The target is the DnaD domain protein from Bacillaceae.

Target sequence: MKEIVEFWDNNGFGFSNVNAKQRLLSWLDHSIFLQPKGVILKAMNIACANNKRKLSYVVGILKNWEMTPYRP

Starting binder, a nanobody; residues in both chains are numbered sequentially: QVQLQESGGGLVQAGDSLRLSCAASGRTSDNYAMGWFRQAPGKEREFVAGINWSGSRTHYADFVKGRFTISRDNVKNTVYLQMNSLKPEDTAVYYCAADPFFRLSGRLSPDAYWGQGTQVTVSS

Structure prediction before any mutation:
Amino acid sequence: MKEIVEFWDNNGFGFSNVNAKQRLLSWLDHSIFLQPKGVILKAMNIACANNKRKLSYVVGILKNWEMTPYRP
Amino acid sequence: QVQLQESGGGLVQAGDSLRLSCAASGRTSDNYAMGWFRQAPGKEREFVAGINWSGSRTHYADFVKGRFTISRDNVKNTVYLQMNSLKPEDTAVYYCAADPFFRLSGRLSPDAYWGQGTQVTVSS
Repeated sequence: MKEIVEFWDNNGFGFSNVNAKQRLLSWLDHSIFLQPKGVILKAMNIACANNKRKLSYVVGILKNWEMTPYRP
Repeated sequence: QVQLQESGGGLVQAGDSLRLSCAASGRTSDNYAMGWFRQAPGKEREFVAGINWSGSRTHYADFVKGRFTISRDNVKNTVYLQMNSLKPEDTAVYYCAADPFFRLSGRLSPDAYWGQGTQVTVSS
């Protein structure tokens, strides 16, 4: 939780955008992943690499990964 | 980059208990979830149990709920599976796995790390 907020604030996503941060953190509580912190940090790194530092881009990545089937 | 080594398997009688260990080494990270899978001869590998880094989130397959407990020791980088009330149908090779994309359903990404397995045999 703390690590995600620090990454957001330190990487140009918008320090004062409390609503976006709260929405991203709520994803942790409802994630289909067992370690959702790691998944969100990976998505945020991709957003940085593509210079798309906003909630909608991060959520798009997360939704794509949730919809991608992996083999049992 | 991550190496997983299972241990603690063996031959036991029905009703016995056994504790499996999975030691992780290499480039381990608090972003990986870990878990146990098993494969009996002629059957598909199936999810047994999973645990997040802190140990605050665990998930169990329906068939093992109540009998097995997953835990971890982050000082030792080791994940455990305590197996109680063992049955002959629990006979399988037990594999440890690590994956940041470890799903609550037990599905893993193609890039998951796997151990080589440890045999558990339960005689009647």

All structures and binding effects below are computed by a structure prediction model, not measured, and real binding may differ.

## A33->S

The outcome of A33->S, in the CDR1 loop, is a predicted loss of binding to the target, plain in size. A33 rests its small methyl side chain on target residue L34, and S33 keeps that contact. Elsewhere, binder residue N52 gains packing on Q35 and F101 gains packing on Y70, while D30 loses its salt bridge with target K37, its backbone H-bond to Q35 and its unfavorable closeness to the like-charged E3. One likely reason for the loss is polarity: a hydroxyl group suits the greasy L34 less well than a methyl does. The best design so far keeps A33.

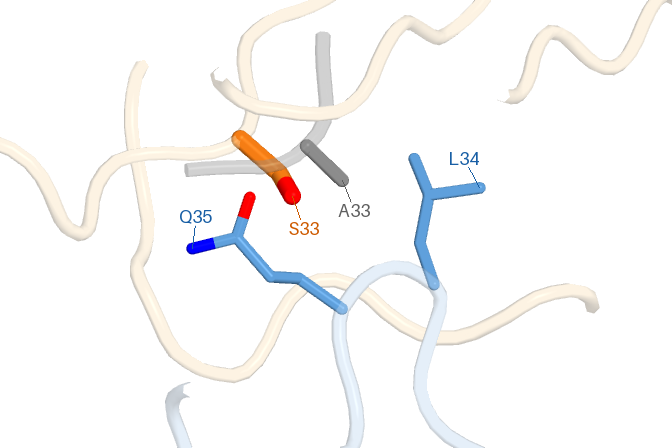
A33->S in close-up, with the old side chain in gray, the new one in orange and target residues L34 and Q35 in blue. Dashes in these pictures mark polar contacts in a single prediction; only those that persist from model to model count as bonds in the text.

## F101->I

Provided F101->I is present, the binder's hold on the target is predicted to loosen greatly. F101 sits in CDR3, the longest binding loop, and its ring packs against target residues F33, V39, K42 and W65, a largely hydrophobic group. For I101 the model finds no placement that can be trusted, so there are no new contacts to compare with the old. Both side chains are hydrophobic, so a change in polarity cannot be the reason, and the contacts leave the cause open. The edit is not carried forward.

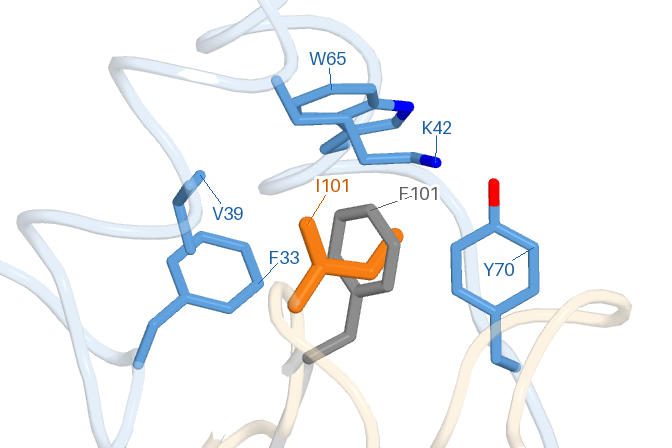
F101->I in close-up, with target residues F33, V39, K42, W65 and Y70.

## R57->Y

Put simply, R57->Y is predicted to make this binder stick to the target much less tightly. R57 lies in CDR2, where its side chain forms an H-bond to the backbone of target residue F33. The model cannot place Y57 reliably, so whether tyrosine makes any substitute contact is unknown. The loss probably reflects the missing arginine, whose long, charged side chain is well able to H-bond with a backbone. R57 stays in the best design so far.

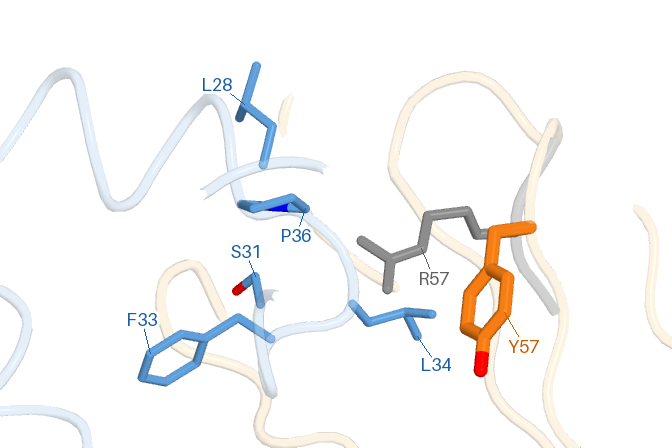
R57->Y laid onto the earlier design's pose, with target residues L28, S31, F33, L34 and P36.

## S109->D

Record for S109->D. Predicted outcome: large loss of affinity. S109 is near the end of CDR3, and its small, uncharged side chain packs on the ring of target residue Y70. The mutant's D109 has no dependable position in the model. Aspartate is larger than serine and carries a negative charge, and a plausible reading is that this charge is poorly suited to a place against an aromatic ring. The best design so far is unchanged.

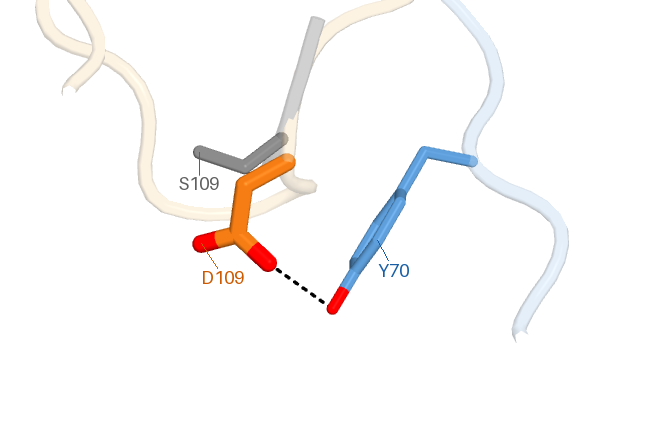
S109->D in close-up, with target residue Y70.

## N52->F

When N52->F is introduced into the best design so far, binding to the target is predicted to be greatly weakened. N52, in CDR2, is a mid-sized polar residue that packs on target residue L34. An aromatic ring might be expected to enjoy a leucine neighbor, yet the model settles on no convincing position for F52. Size may be the obstacle, since phenylalanine is considerably bulkier than asparagine. N52 is kept.

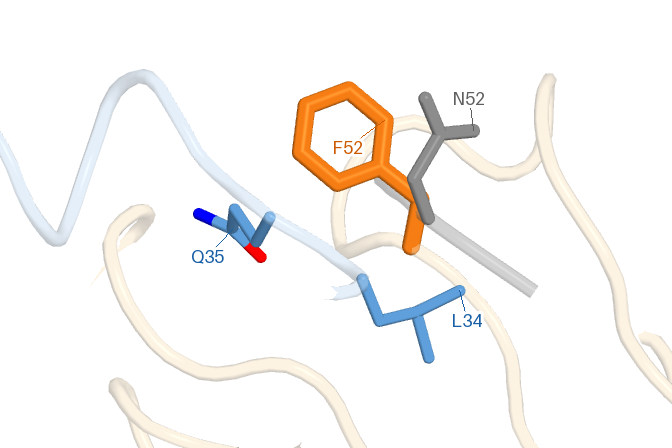
N52->F in close-up, with target residues L34 and Q35.

## R57->F with P100->N

The outcome of R57->F together with P100->N is a large predicted loss of binding to the target. The first edit, in CDR2, removes the arginine side chain that H-bonds to the backbone of target residue F33; phenylalanine has no polar group with which to replace that bond. The second, in CDR3, swaps a proline that packs on target residue K42 for a polar asparagine. Neither new residue is placed with confidence. R57->Y alone was also predicted to cost a great deal, so the change at 57 could be enough by itself, but the share due to P100->N is unknown. Neither edit is carried forward.

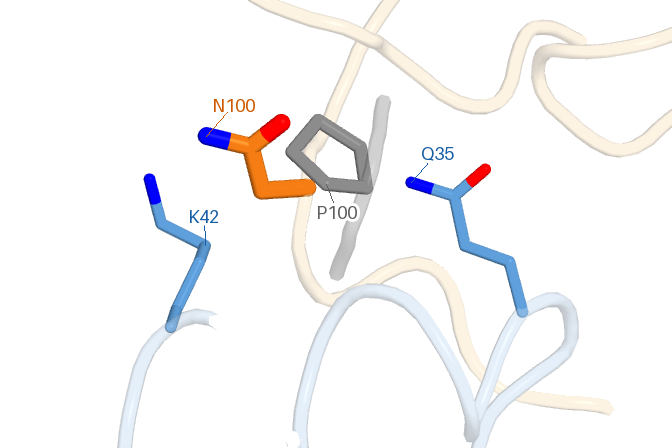
P100->N in close-up, with target residues Q35 and K42.

## N52->R

Provided N52->R is present, the binder's hold on the target is predicted to loosen, plainly but less severely than with N52->F. The CDR2 asparagine again gives up its packing on target residue L34, and the model offers no reliable position for R52. Arginine is long and charged where phenylalanine is flat and greasy, yet both are predicted to cost binding. What they share is bulk, which again hints that room is limited here. The best design so far still has N52.

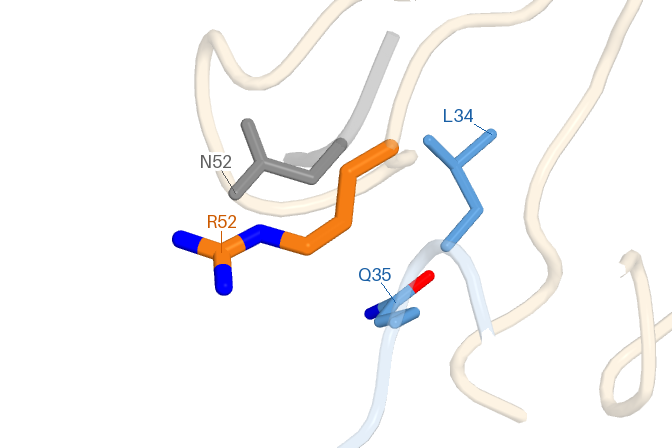
N52->R in close-up, with target residues L34 and Q35.

## W53->V

Put simply, W53->V is predicted to make this binder stick to the target about as well as before. W53 is a CDR2 residue whose contact with the target is an H-bond from its backbone to Q35. V53 keeps that bond and also packs on Q35. A backbone bond need not depend on the side chain, which probably explains why so large a trim is tolerated. D30 loses its salt bridge with K37, its backbone H-bond to Q35 and its closeness to E3, with no clear penalty overall. The mutant is no improvement, so W53 remains.

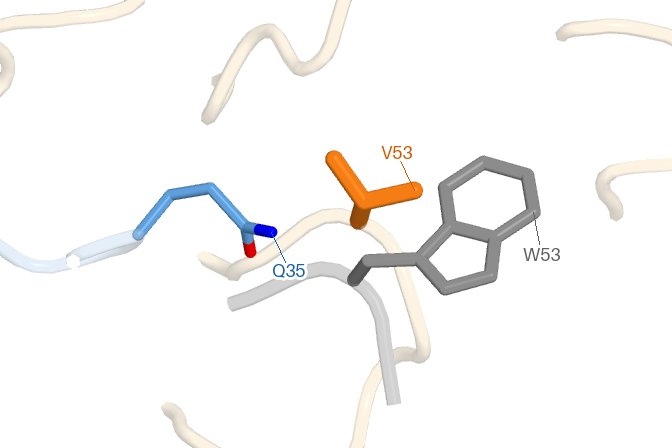
W53->V in close-up, with target residue Q35.

## A33->P with F101->L

Record for A33->P with F101->L. Predicted outcome: plain gain of affinity. In CDR1, A33 packs on target residue L34, while P33 packs on both L34 and Q35. In CDR3, F101 packs on F33, V39, K42 and W65; L101 keeps all of these but K42, the one charged residue among them. Around them, N31 gains a backbone H-bond to Q35, N52 packs on Q35 and R57 packs on L34, while D30 again loses its contacts with E3, Q35 and K37. The added nonpolar packing by P33 may help, but the edits were tried only as a pair, so neither can claim the gain. Both are carried forward, and this mutant becomes the best design so far.

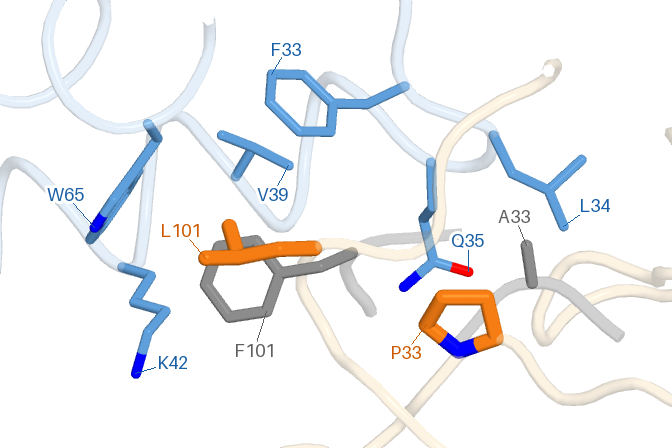
A33->P and F101->L in close-up, with target residues F33, L34, Q35, V39, K42 and W65.

## R103->L

When R103->L is introduced into the best design so far, binding to the target is predicted to be plainly improved. In CDR3, R103 packs on target residues I32 and F33, and its side chain H-bonds to the backbone of W65, E66 and T68. L103 gives up all of those H-bonds, keeps I32 and F33, and adds packing on Y70. The likely reason is that a compact hydrophobic side chain suits these three hydrophobic or aromatic neighbors better than a charged one, by enough to outweigh the lost bonds. R103->L is carried forward alongside A33->P and F101->L.

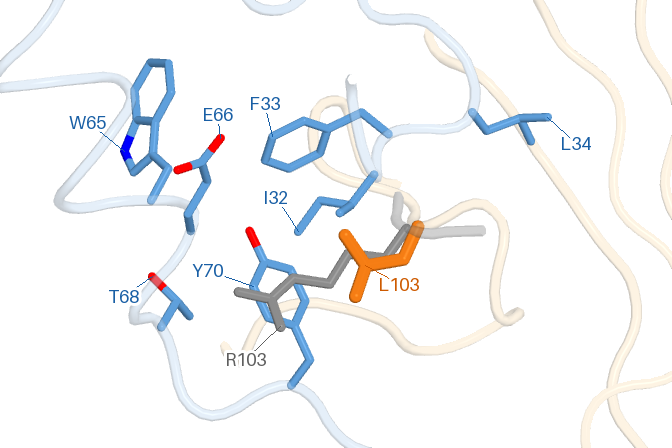
R103->L in close-up, with target residues I32, F33, L34, W65, E66, T68 and Y70.

## I51->Q with L103->F

The outcome of I51->Q together with L103->F is a large predicted loss of binding to the target. I51, in CDR2, only grazes target residue L34, and Q51 does the same. In CDR3, F103 packs on the same I32, F33 and Y70 as L103 did. The differences lie nearby: L101 loses Y70, R107 loses R71 and P110 loses T68, while R57 gains P36. The bulkier ring at 103 may have disturbed its CDR3 neighbors, but these contacts do not fully explain so large a drop, nor do they separate the two edits. The best design so far stands.

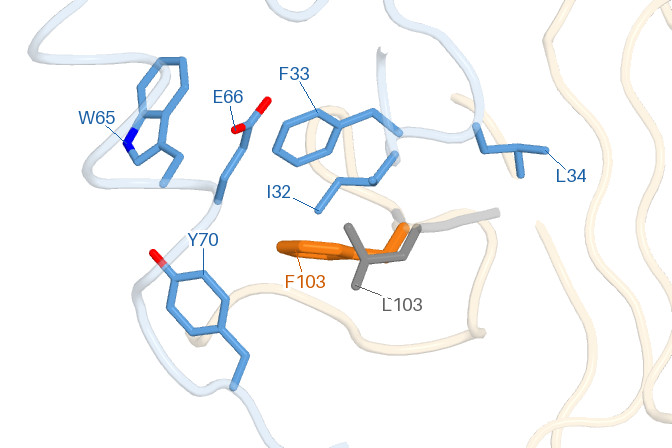
L103->F in close-up, with target residues I32, F33, L34, W65, E66 and Y70.

## G50->R with S109->Y

Provided G50->R and S109->Y are both present, the binder's hold on the target is predicted to loosen greatly. G50, in CDR2, makes only slight contact with target residue L34, and S109, in CDR3, packs on Y70. Neither R50 nor Y109 has a trustworthy position in the model. Each edit puts a large side chain where a very small one was, so crowding is a reasonable suspicion, though which edit matters more cannot be told. Both are dropped.

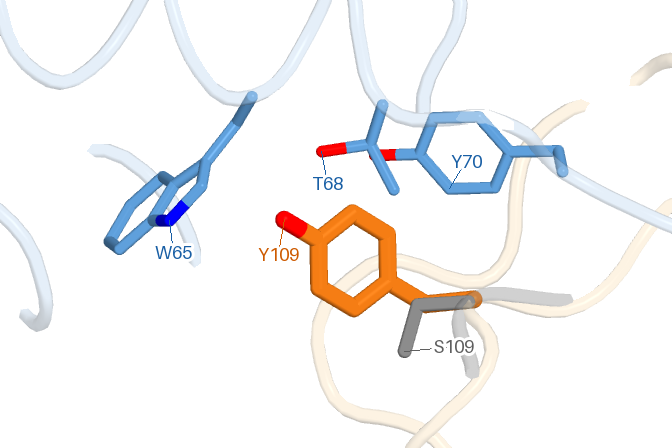
S109->Y laid onto the earlier design's pose, with target residues W65, T68 and Y70.

## L103->Y

Put simply, L103->Y is predicted to make this binder stick to the target much less tightly. Y103 still packs on target residues I32 and F33, adds P69, and makes a side-chain H-bond to the backbone of W65, but it loses Y70. The rest of CDR3 shifts too: L101 exchanges Y70 for K42, P110 exchanges T68 for Y70, and L108 loses its backbone-to-backbone H-bond with R71. Tyrosine is larger and more polar than leucine, and its one new H-bond apparently does not repay the disruption. L103 stays.

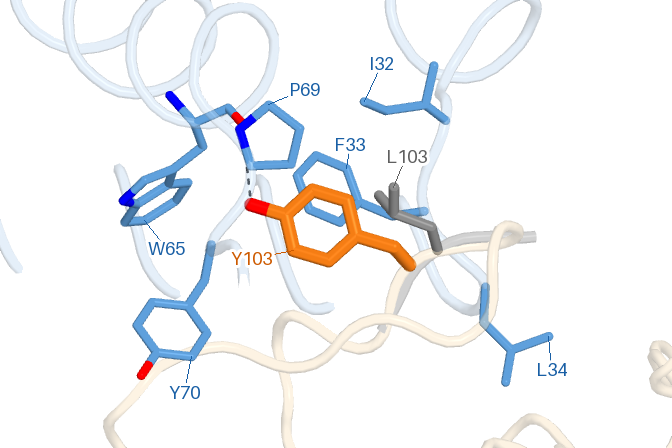
L103->Y in close-up, with target residues I32, F33, L34, W65, P69 and Y70.

## R107->F

Record for R107->F. Predicted outcome: large loss of affinity. R107 is a CDR3 residue whose long side chain packs on target residues Y70 and R71. The model gives F107 no reliable position. A phenylalanine could in principle stack on Y70, so the result is not obvious from the contacts; the loss of arginine's charged, flexible chain is one possible reason. The best design so far keeps R107.

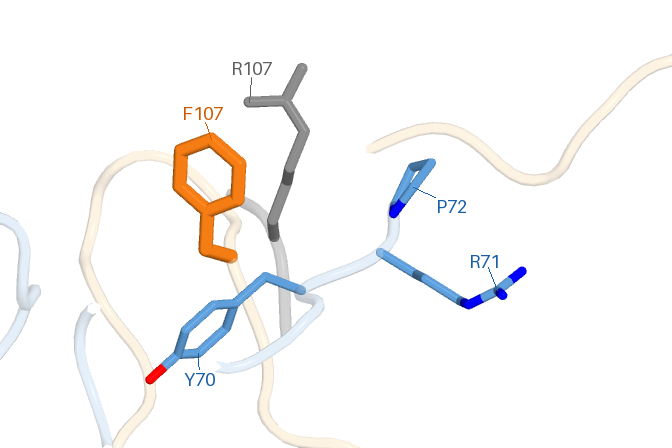
R107->F laid onto the earlier design's pose, with target residues Y70, R71 and P72.

## L101->M with R107->V

When L101->M and R107->V are introduced into the best design so far, binding to the target is predicted to be greatly weakened. Both are in CDR3. L101 packs on target residues F33, V39, W65 and Y70, and R107 packs on Y70 and R71. Neither M101 nor V107 is placed dependably. Valine is short and uncharged, so it cannot reproduce arginine's reach, and R107->F alone was predicted to be similarly damaging. The change at 107 might therefore suffice, which leaves methionine at 101 unjudged. Neither edit is kept.

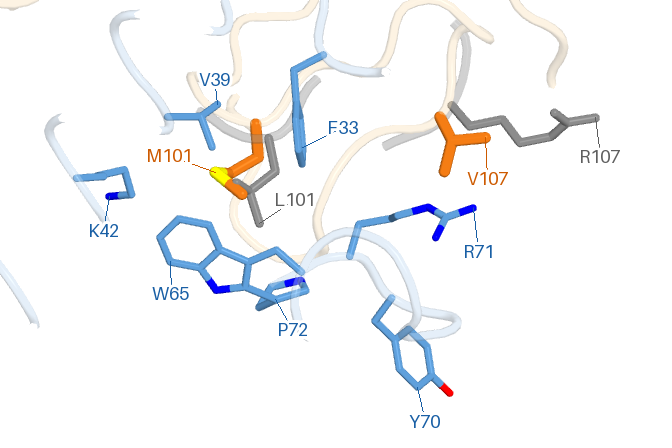
L101->M and R107->V in close-up, with target residues F33, V39, K42, W65, Y70, R71 and P72.

## N52->Y with L103->Y

The outcome of N52->Y together with L103->Y is a large predicted loss of binding to the target. In the best design so far, N52 of CDR2 packs on target residue Q35, and L103 of CDR3 packs on I32, F33 and Y70. The model is unsure where either tyrosine goes. L103->Y alone already carried a large predicted cost, so it may account for this result; N52->Y evidently does not rescue it. Both positions keep their residues.

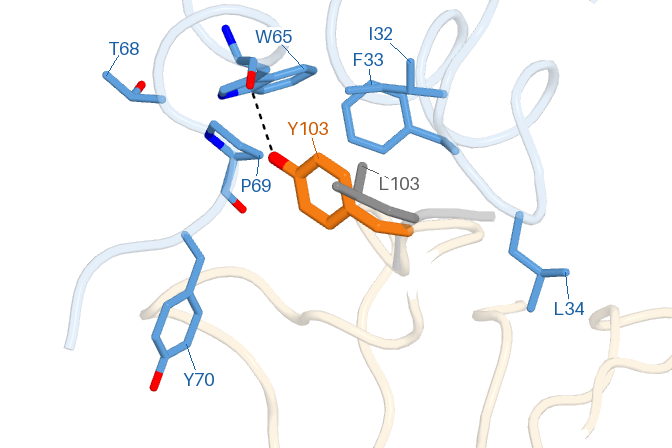
L103->Y in close-up, with target residues I32, F33, L34, W65, T68, P69 and Y70.

## S109->G with P110->G

Provided S109->G and P110->G are both present, the binder's hold on the target is predicted to loosen greatly. These neighbors lie near the end of CDR3, where S109 packs on target residue Y70 and P110 on T68. G109 keeps only a faint contact with Y70, and G110 has no lasting contact at all; in CDR2, R57 also stops packing on L34. Glycine has no side chain to pack with, which probably accounts for part of the loss. The pair does not show which position matters more, and neither edit is carried forward.

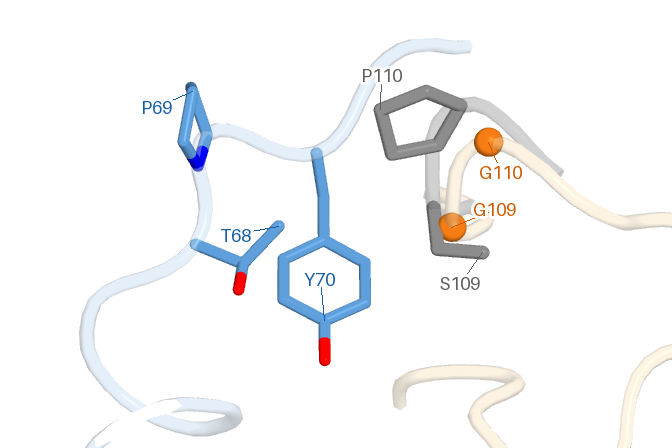
S109->G and P110->G in close-up, with target residues T68, P69 and Y70.

## R57->P with L103->W

Put simply, R57->P with L103->W is predicted to make this binder stick to the target much less tightly. R57, in CDR2, packs on target residue L34 and H-bonds through its side chain to the backbone of the same residue. Proline's side chain cannot form such a bond. In CDR3, L103 packs on I32, F33 and Y70, and tryptophan is far bulkier. Neither replacement is positioned reliably, and the two effects cannot be separated. The best design so far is unchanged.

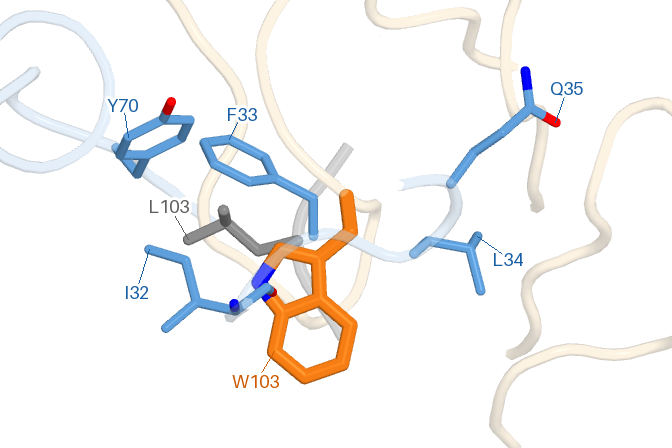
L103->W laid onto the earlier design's pose, with target residues I32, F33, L34, Q35 and Y70.

## N52->W with L103->Y

Record for N52->W with L103->Y. Predicted outcome: large loss of affinity. The CDR2 edit replaces an asparagine that packs on target residue Q35 with the largest of the natural side chains, and the CDR3 edit replaces the leucine that packs on I32, F33 and Y70. Neither new residue has a clear position. As before, L103->Y alone could explain the drop, so the part played by W52 stays unknown. Neither edit is adopted.

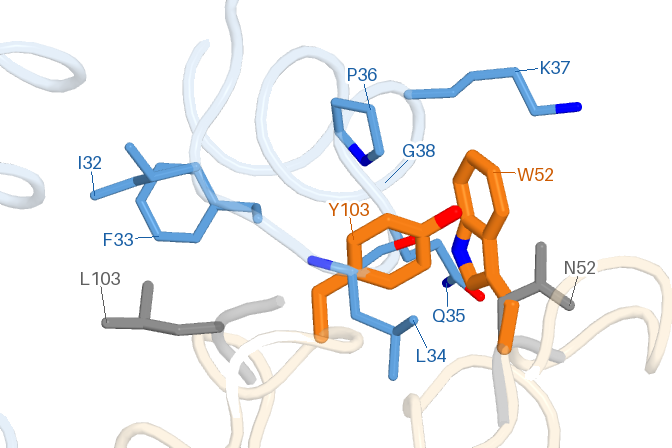
N52->W and L103->Y laid onto the earlier design's pose, with target residues I32, F33, L34, Q35, P36, K37 and G38.

## The best design

The best design overall is the mutant that carries A33->P, F101->L and R103->L. It is predicted to bind far more tightly than the starting binder, through an interface modelled with moderate confidence.

Final design: QVQLQESGGGLVQAGDSLRLSCAASGRTSDNYPMGWFRQAPGKEREFVAGINWSGSRTHYADFVKGRFTISRDNVKNTVYLQMNSLKPEDTAVYYCAADPLFLLSGRLSPDAYWGQGTQVTVSS

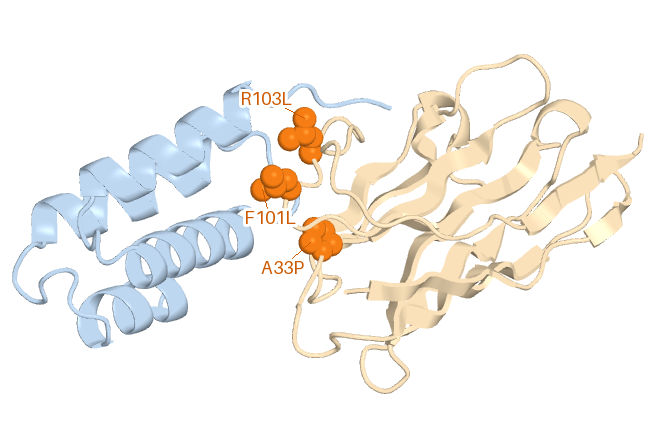
The whole final complex, with the target in pale blue, the binder in pale orange and the side chains that differ from the start as orange spheres.

## What this target wants from a binder

The predictions favor a CDR3 loop that lays compact hydrophobic side chains on the target's greasy surface. L101 covers F33, V39, W65 and Y70, and L103 covers I32, F33 and Y70. At 103, leucine is preferred to arginine and tyrosine; phenylalanine and tryptophan also fared badly, but only in company with other edits. At 101, being hydrophobic is not enough: isoleucine did poorly in the starting binder, while leucine did well alongside P33.

Two arginines are worth keeping. R57 reaches the backbone of L34, and every mutant that replaced it was predicted to lose heavily, once with no other edit present. R107 packs on Y70 and R71, and phenylalanine alone was a poor substitute.

Some positions favor restraint. N52 is best left as asparagine, since both phenylalanine and arginine cost binding on their own. S109 should stay small and uncharged without being stripped to nothing, though only aspartate was tested there alone. At 33, a small nonpolar residue looks better than serine, and proline is promising, if unproven apart from F101->L.

Backbone H-bonds from F102, L104 and L108 to L34, I32 and R71 also hold the final model together, so edits that might bend CDR3 deserve caution. The salt bridge from D30 to K37 seems dispensable, as it vanished in one mutant that held steady and in another that improved. W53 tolerated valine, at least in the starting binder.